# Mutating a nanobody against Genetic interactor of prohibitins 3

The target is the CP-type G domain of mitochondrial Genetic interactor of prohibitins 3 from Zygosaccharomyces rouxii.

Target sequence: TDVLEKIPRGSNILHVVPLPEFPFHFEKSLLEVPHFNTSLLLTKGDQLANDKNTLQRRSLVFFKDFLKYQLGIISNKTVAVSGLKNWNIQSAYAAMNANSYLVGDANVGKSTLINSVMQRYLGYKIHTDRKGQIVTNEPSVKDLKNIKHFFKNQFAGVSHIPNMTRNLQGYRVGDKFIYDLPGFTTN

Starting nanobody, numbered sequentially along the chain: QVQLQESGGGSVQPGGSLTLSCAASGYTFSRAIMGWFRQAPGKENEGVAAISASGGSTTYADSVKGRFTISRDNAKDTVYLRMNSLKPEDTAIYYCASETYIYYYVGSNFYWGQGTQVTVSS

Predicted structure:
């Protein structure tokens, strides 16, 4: 598709597909293009399996067999996760590089997955007081420090994407930039 | 859906003035850091100016200090860049950018606009 033509060769691709809805939302060409480093992130695994073991040992194995025998695709970089239940989030984090492209339809679980990664691996914690109210360490604006951090790090993140769409958006996860491709749709 | 729409670019003689605007929609503008970045032909992106969510803190690149002023109007969800004493070196595409930190310095959502061209030539 024309989206693939805009992504630099050798790029790290995170293709997000909701496991219970497969083969909808799946773009097999992302796994067939030899110049991308593509990981398949199967989200919403909690809707298909009752626990993490069943997801890993049965649901994922069946999925990989389907890819191999029905579509002729062998993918060693396939991870089944649940952002809601925090299943296998460490494997999703391990698939992220300094600059990764998050590729998937709307509502396939992209933001839920990214938020789970942020909570687990960036020290984000939700705290409650004795009355059950959330006591947030959310970085509202700490004026000068946040502005200087913004100013410095936006340079680092954007300077490597001069030919992408002008309406760039995404997520910063520590030192990693995860670019969300607006307008991507599966055929 | 989030949009950042720049306007106010154009051509101007050296020494002239322009004011850029960036209208934001689709998110909570009042909680976001806003800024302007620029990219000249053949050069990397550089930060121009940034302003805190409250408007209480600003920072500028050394090359534009004293000439450019960033401001914001949270009632209109708009950030501005007033550019005075423009030089040919200011010629670039200017991008509006936004970042809302989820966790102190380490996790955020970010957005960039489509850019507006500023050309300073005689």
């Amino acid at each position: 598709t024309d989206v693939l033509e805009k992504i630099p060769r050798g790029s790290n691709i995170l293709h997000v597909v909701p496991l219970p809805e497969f083969p909808f939302h799946f773009e097999k060409s992302l796994l067939e293009v030899p110049h991308f480093n593509t990981s398949l992130l199967l989200t919403k695994g909690d809707q298909l399996a009752n626990d993490k073991n069943t997801l890993q040992r049965r649901s994922l194995v069946f999925f990989k067999d389907f890819l191999k025998y029905q579509l002729g695709i062998i993918s060693n970089k396939t991870v089944a996760v649940s952002g809601l239940k925090n299943w296998n989030i460490q494997s999703a984090y391990a698939a992220m590089n300094a600059n990764s492209y998050l590729v998937g339809d709307a509502n396939v679980g992209k933001s839920t997955l990214i938020n789970s990664v942020m909570q687990r691996y960036l020290g984000y914690k939700i705290h409650t007081d004795r009355k059950g109210q959330i006591v947030t360490n959310e970085p509202s604006v700490k004026d000068l420090k946040n502005i200087k951090h913004f100013f410095k790090n936006q340079f680092a993140g954007v300077s490597h994407i001069p030919n992408m769409t002008r309406n760039l958006q995404g997520y910063r996860v520590g030192d990693k930039f995860i670019y969300d491709l607006p307008g991507f749709t599966t055929n | 859906q989030v949009q950042l729409q720049e306007s106010g670019g154009g051509s101007v003689q050296p020494g002239g003035s322009l004011t850029l605007s960036c209208a934001a929609s689709g998110y909570t503008f009042s909680r976001a850091i806003m800024g302007w970045f620029r990219q000249a032909p053949g050069k990397e992106n550089e930060g121009v100016a940034a302003i805190s969510a409250s408007g209480g803190s600003t920072t500028y690149a050394d090359s534009v200090k004293g000439r450019f002023t960033i401001s914001r109007d949270n009632a209109k969800d708009t950030v501005y860049l007033r550019m005075n004493s423009l030089k040919p070196e200011d010629t670039a595409i200017y991008y509006c950018a936004s970042e809302t930190y989820i966790y102190y310095y380490v996790g955020s959502n970010f957005y960039w606009g489509q850019g507006t061209q500023v050309t300073v030539s005689s």

All structures and binding effects here are computed predictions, not measurements.

## 1. Ala50Val and Glu99Asn

The starting nanobody is the first template. Its CDR2 Ala50 and CDR3 Glu99 both touch target Phe150, and Glu99 also makes a hydrogen bond to target Gln154 and a salt bridge to Arg172.

With Ala50Val and Glu99Asn, predicted affinity decreases sharply, and no reliable pose emerges. Valine may crowd Phe150, or the shorter, uncharged asparagine may lose the polar contacts. The template stays.

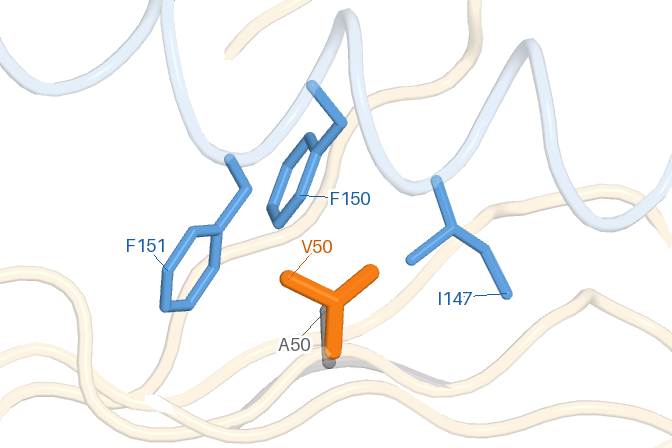
Ala50Val overlaid on the template's pose, with the old side chain gray, the new one orange, and target Ile147, Phe150 and Phe151 blue. In every panel, a dashed line is a polar contact in that particular model; the text follows the consensus of the predictions, so the two can differ.

## 2. Gly35Phe and Gly56Asn

Gly35Phe and Gly56Asn add side chains where the binder only grazes target Phe150 and Asp143, respectively.

The pair is predicted to be strongly deleterious and is dropped. The variant cannot be placed with confidence, though a plausible cause is that a large ring does not fit where glycine sat beside Phe150.

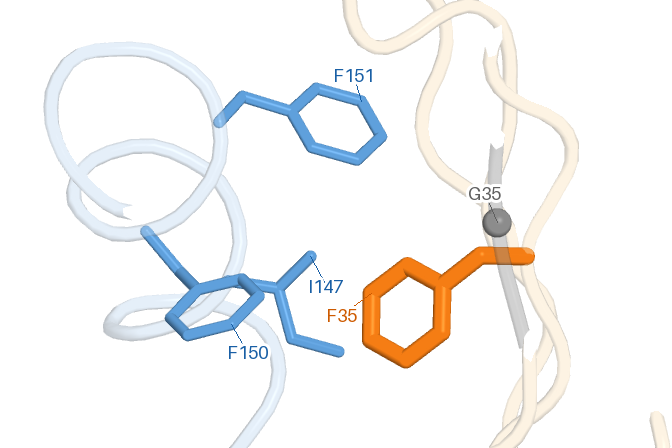
Gly35Phe near target Ile147, Phe150 and Phe151.

## 3. Glu99Trp and Ser108Trp

Glu99Trp replaces the binder's contact with target Phe150, Gln154 and Arg172. Ser108Trp changes a CDR3 residue whose backbone pairs with that of Arg172.

This variant is predicted to weaken binding greatly, so the template stands. Its pose is uncertain, but two bulky indoles may be hard to accommodate around the same arginine.

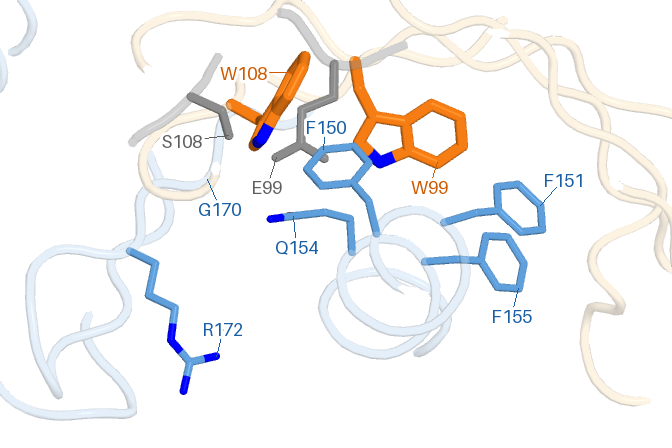
Glu99Trp and Ser108Trp with target Phe150, Gln154 and Arg172.

## 4. Ile33Asn and Phe110Asn

In CDR1, Ile33 rests against target Asn146 and Phe150. In CDR3, Phe110 lies across target strand residues Gln169, Gly170, Tyr171, Phe177 and Tyr179. Both become asparagine.

Predicted affinity falls steeply, and the variant is discarded. There is no dependable pose to inspect, but small amides probably replace these hydrophobic contacts poorly.

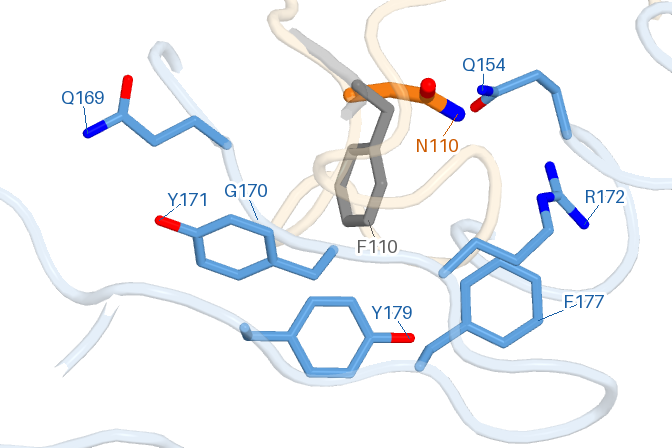
Phe110Asn overlaid on the template's pose, near target Tyr171, Phe177 and Tyr179.

## 5. Tyr101Phe and Phe110Gln

Binder Tyr101 lies against target His149 and hydrogen-bonds to it and to the Phe150 backbone. Tyr101Phe removes its hydroxyl, while Phe110Gln takes the ring off the target's aromatic strand patch.

Together they are predicted to be highly deleterious, and neither is kept. No trustworthy pose results, so lost hydrogen bonds and lost aromatic packing are both possible causes.

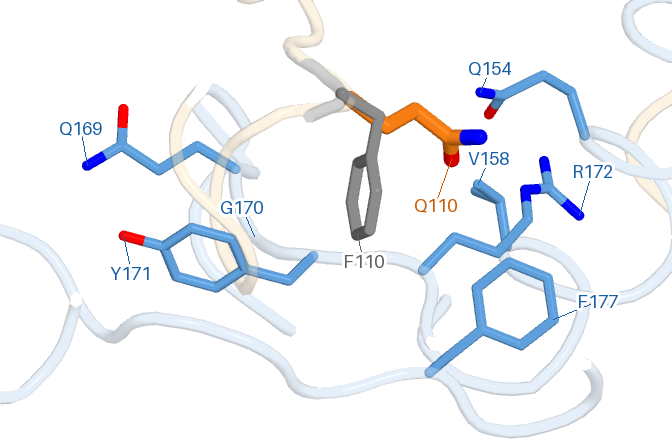
Phe110Gln overlaid on the template's pose, near target Gly170, Tyr171 and Phe177.

## 6. Glu99Gln and Tyr105Ala

Glu99Gln neutralizes the binder's salt-bridge partner for target Arg172. Tyr105Ala removes a CDR3 ring that leans on target helix residues Lys145 and His149.

Binding is predicted to weaken markedly, leaving the template in place. The modelled complex is unreliable, and either the missing charge or the missing ring could be responsible.

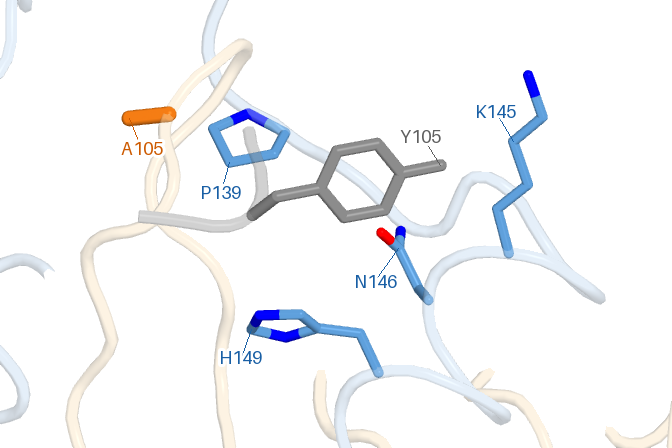
Tyr105Ala overlaid on the template's pose, near target Lys145, Asn146 and His149.

## 7. Arg31His and Ser108Asp

Arg31His changes a CDR1 residue with no consistent target contact. Ser108Asp adds a charge where the binder's backbone pairs with target Arg172.

Predicted affinity decreases greatly, with no convincing pose, and the pair is rejected. An acid near arginine looks attractive, but aspartate tends to disfavor extended backbones and might disturb the pairing.

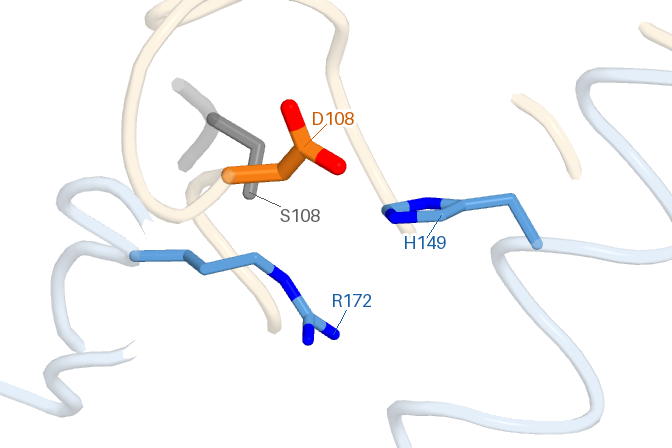
Ser108Asp overlaid on the template's pose, near target His149 and Arg172.

## 8. Gly107Leu and Tyr111Lys

Binder Gly107 brushes target Met118, Leu122 and Arg172, while binder Tyr111 rests on target Gln169.

Gly107Leu with Tyr111Lys is predicted to be strongly deleterious and is set aside. The pose is unresolved. CDR3 may need glycine's small size or flexibility here, although losing the tyrosine ring could also matter.

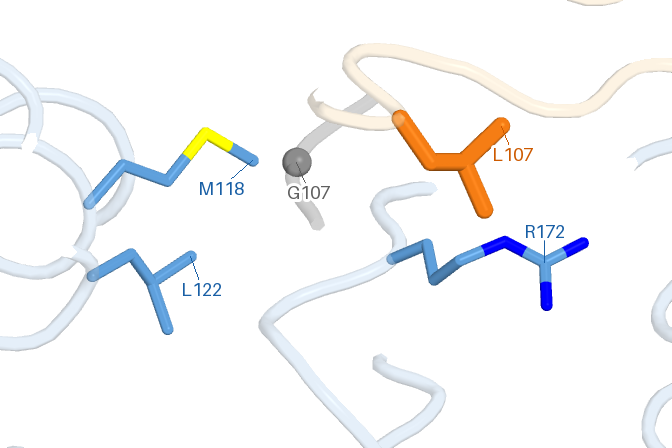
Gly107Leu overlaid on the template's pose, near target Met118, Leu122 and Arg172.

## 9. Ser57Tyr and Tyr103Phe

Ser57Tyr enlarges a CDR2 residue touching target Asp143. Tyr103Phe removes a hydroxyl from a CDR3 residue touching target Tyr124.

The variant is predicted to be neutral, so the template is unchanged. Tyr57 reaches target Leu144 and Ile147 as well as Asp143, whereas Phe103 holds no steady contact. The gains and losses may cancel.

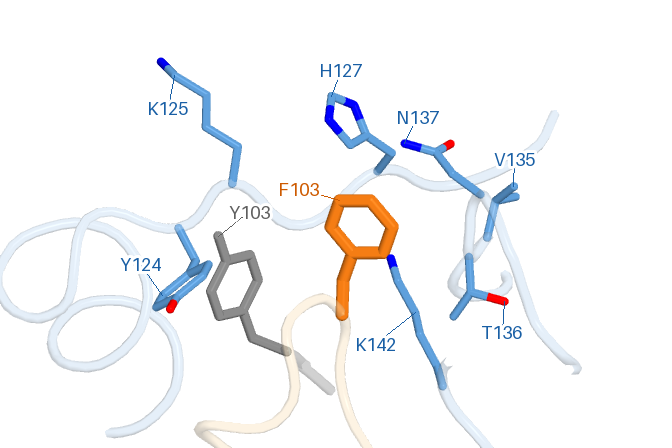
Tyr103Phe near target Tyr124, Thr136 and Lys142.

## 10. Val106Glu and Asn109Ile

In CDR3, Val106 touches target Leu122 and pairs its backbone with Gly174. Binder Asn109 sits against target Tyr171.

With Val106Glu and Asn109Ile, predicted affinity increases greatly, and this variant becomes the template. Glu106 keeps the backbone bond, while binder Tyr103 takes over the contact with Leu122. Ile109 touches target Ile126 and Ile134 as well as Tyr171. Isoleucine likely suits this hydrophobic cluster better than an amide does, but the two mutations' contributions cannot be separated.

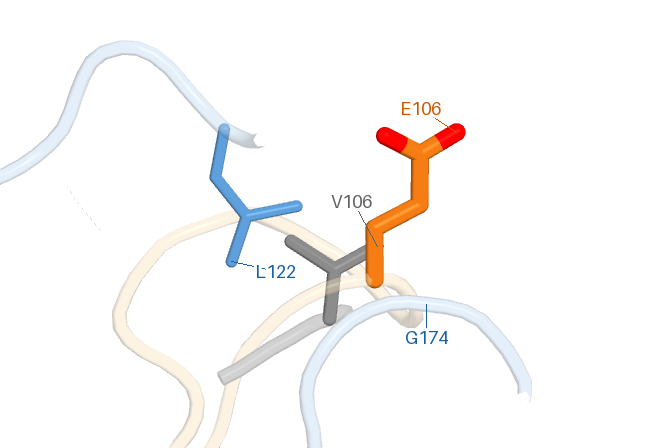
Val106Glu with target Leu122 and Gly174.

## 11. Glu99Gln and Ser108Gly

In the new template, Glu99 contacts only target Phe150, and Ser108 still pairs with the backbone of target Arg172.

Glu99Gln with Ser108Gly is predicted to weaken binding and is not adopted. Both contacts survive, but binder Ile109 loses target Ile134, and binder Phe110 loses target Tyr171 and Tyr179. Glycine may loosen this stretch of CDR3, though the lost charge could contribute.

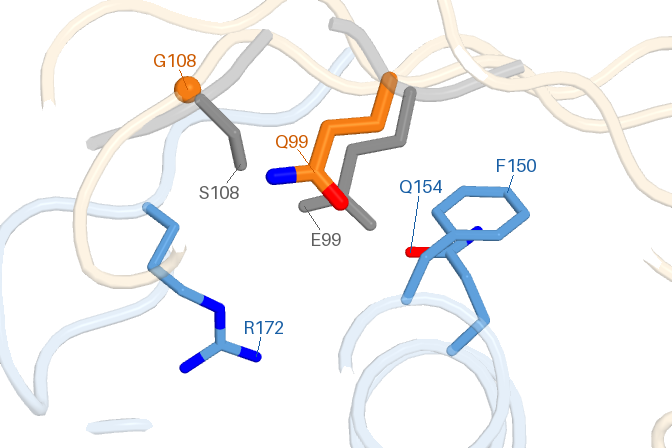
Glu99Gln and Ser108Gly with target Phe150, Gln154 and Arg172.

## 12. Gly26Asp and Phe110Tyr

Gly26Asp alters a CDR1 residue that skims target Gln133. Phe110Tyr adds a hydroxyl to the ring lying on target Gly170, Tyr171, Phe177 and Tyr179.

The combination is predicted to be severely deleterious, and the template holds. Asp26 has no stable contact. Tyr110 gains a hydrogen bond to target Arg172 but leaves Tyr171 and Tyr179, suggesting that the new polar bond does not repay the lost packing.

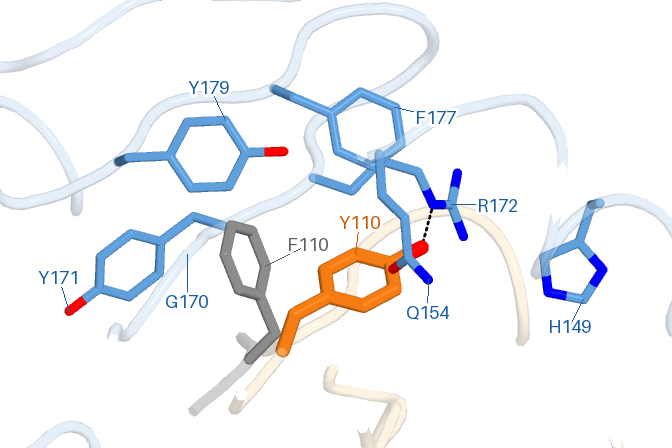
Phe110Tyr among target Tyr171, Arg172, Phe177 and Tyr179.

## 13. Tyr101Phe and Tyr103Arg

Binder Tyr101 now rests on target His149 without its original hydrogen bonds, and binder Tyr103 rests on target Leu122.

Tyr101Phe with Tyr103Arg is predicted to be beneficial, and both join the template. Phe101 touches target Phe150 as well as His149. Arg103 stays against Leu122 and hydrogen-bonds to its backbone, while its own backbone bonds to target Glu138. Either the added aromatic contact or these polar bonds could help. The result also points toward Phe110Gln as the problem in variant 5, although the template differed.

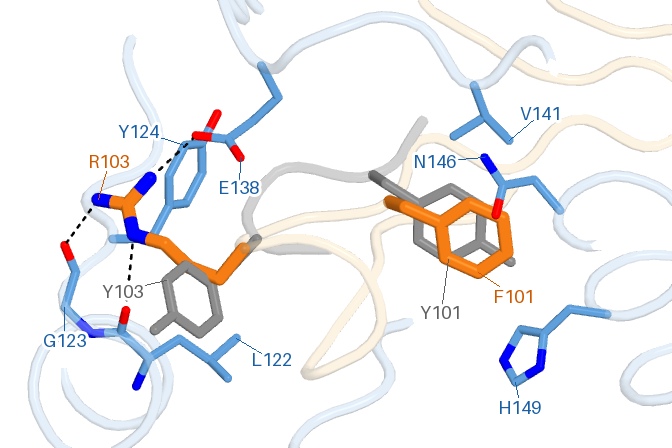
Tyr101Phe and Tyr103Arg with target Leu122, Glu138 and His149.

## 14. Tyr105Ser and Ser108Glu

Binder Tyr105 now lies against target Asn146 and His149, hydrogen-bonding to Asn146. Its backbone and that of binder Ser108 both bond to target Arg172.

Predicted affinity decreases with Tyr105Ser and Ser108Glu, so neither is retained. Glu108 keeps its backbone bond and gains target Met118 and Tyr124, but Ser105 hardly reaches the target. The pose shifts, and CDR1 loses hydrogen bonds to target Ile134. The tyrosine may help hold the binder's orientation, or the glutamate may pull it aside.

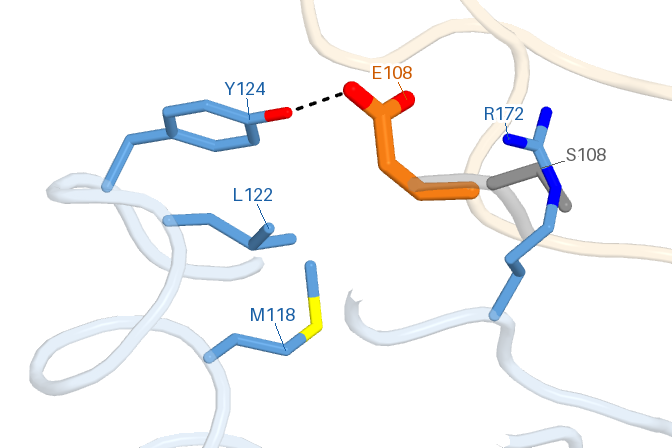
Ser108Glu with target Met118, Tyr124 and Arg172.

## 15. Ile51Val and Gly107Arg

Ile51Val trims a CDR2 residue that grazes target Ile147. Gly107Arg adds a long side chain where CDR3 lightly meets target Leu122 and Arg172.

This pair is predicted to weaken binding substantially and is dropped. Val51 still grazes Ile147. Arg107 touches target Leu122 and Tyr124 and bonds to the Leu122 backbone, yet CDR1 loses its bonds to target Ile134. As in variant 8, replacing this glycine may disturb the wider fit.

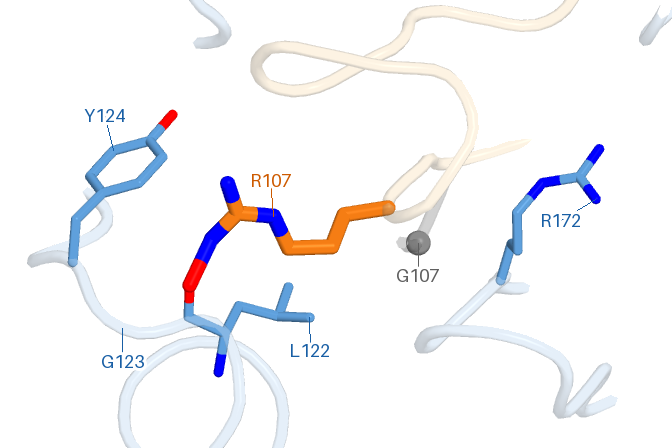
Gly107Arg with target Leu122, Tyr124 and Arg172.

## 16. Ile51Met and Phe110Ser

Ile51Met changes the same light contact with target Ile147, while Phe110Ser removes the ring from target Tyr171, Phe177 and Tyr179.

A large decrease in predicted affinity leaves the template as it is. Met51 remains peripheral. Ser110 hydrogen-bonds to the backbone of target Gly170 but loses the aromatic contacts, and binder Ile109 loses target Ile126. Backbone pairing alone appears insufficient here.

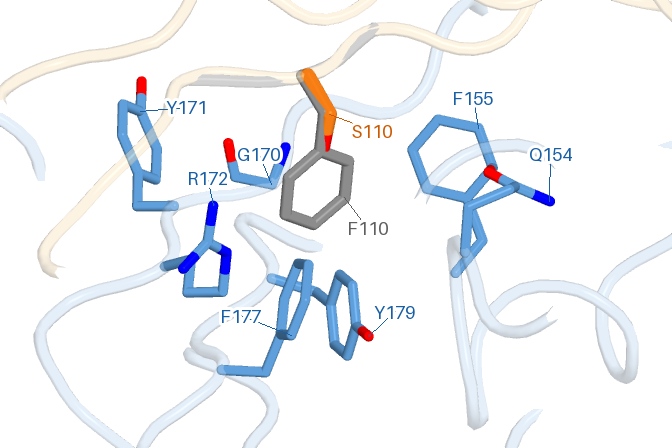
Phe110Ser near target Gly170, Tyr171, Phe177 and Tyr179.

## 17. Glu106Ser and Phe110Gln

Binder Glu106 pairs with the backbone of target Gly174. Binder Phe110 does the same with target Gly170 while covering the aromatic patch.

Glu106Ser with Phe110Gln is predicted to be strongly deleterious and is rejected. Both backbone bonds persist. Gln110 touches target Gln154, Gly170 and Phe177 but misses Tyr171 and Tyr179, again suggesting a need for phenylalanine, though Glu106Ser may share the cost.

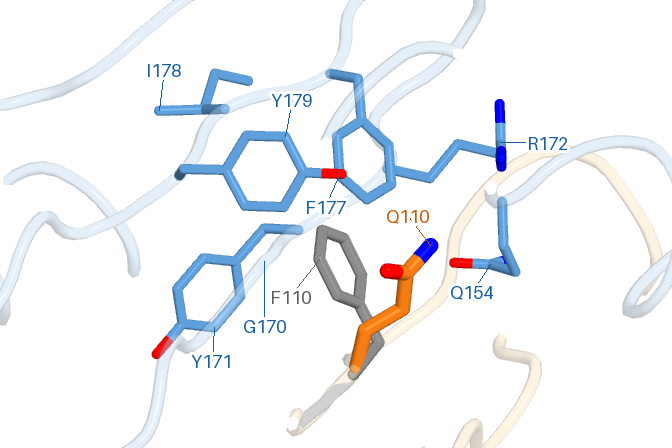
Phe110Gln near target Gln154, Tyr171, Phe177 and Tyr179.

## 18. Thr28Ser and Ser57Ala

In CDR1, Thr28 hydrogen-bonds to the backbones of target Ile134 and Thr136. Binder Ser57 only skims target Asp143, Leu144 and Ile147.

Predicted affinity is essentially unchanged by Thr28Ser and Ser57Ala, and the template stays. Ser28 keeps the bonds to Ile134 but not Thr136, and Ala57 touches Asp143. Serine's hydroxyl probably preserves enough of threonine's role, while position 57 seems tolerant.

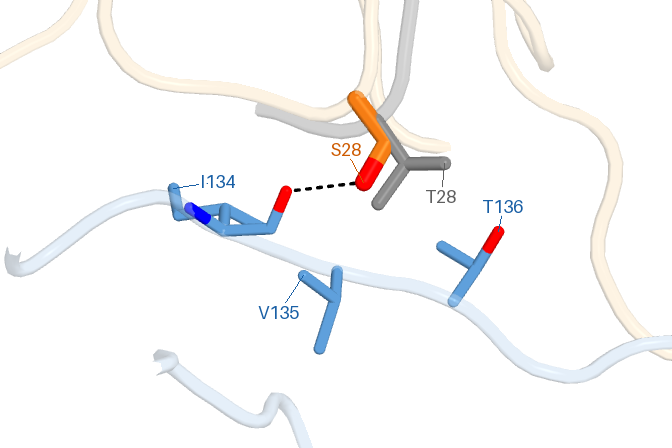
Thr28Ser with target Ile134, Val135 and Thr136.

## What the target wants from a binder

The best design is variant 13, which carries Tyr101Phe, Tyr103Arg, Val106Glu and Asn109Ile. Its interface is confidently modelled, and its predicted affinity is far higher than the starting nanobody's.

Final sequence: QVQLQESGGGSVQPGGSLTLSCAASGYTFSRAIMGWFRQAPGKENEGVAAISASGGSTTYADSVKGRFTISRDNAKDTVYLRMNSLKPEDTAIYYCASETFIRYYEGSIFYWGQGTQVTVSS

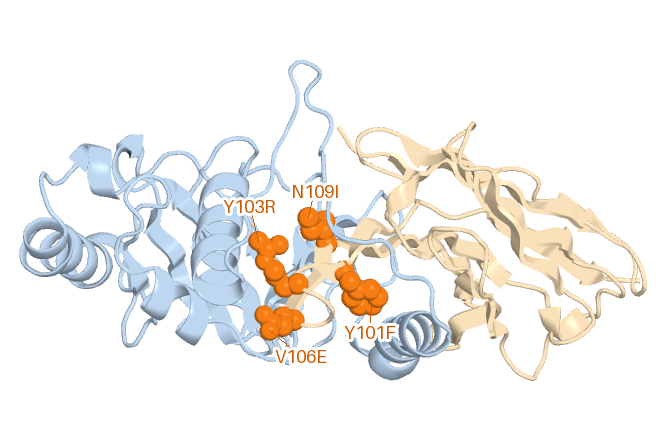
The final complex, with the target pale blue, the binder pale orange and the mutated side chains as orange spheres.

The predictions favor a binder whose backbone runs along the target's strand, pairing binder positions 106, 108, 110 and 112 with target Gly174, Arg172, Gly170 and Leu168. Along this stretch, they favor hydrophobic Ile109 against target Met118, Ile126 and Tyr171, and Phe110 against target Tyr171, Phe177 and Tyr179. Every variant replacing Phe110, even with tyrosine, is predicted to bind far more weakly. Position 106 makes its contact through the backbone and accepts glutamate.

A second patch centers on target His149 and Phe150, where the favored design places Ile33, Phe37, a small Ala50, Glu99 and the rings of Phe101 and Tyr105. Binder Arg103 adds a hydrogen bond to the backbone of target Leu122, and a small hydroxyl side chain at binder position 28 suits the backbone of target Ile134.

The predictions argue against bulk at binder Gly35 or Gly107, small residues at 105, and the tested replacements of Glu99 and Ser108. Because mutations come in pairs, each preference is an inference. Overall, the predictions favor new contacts that leave the backbone pairing and both aromatic patches intact.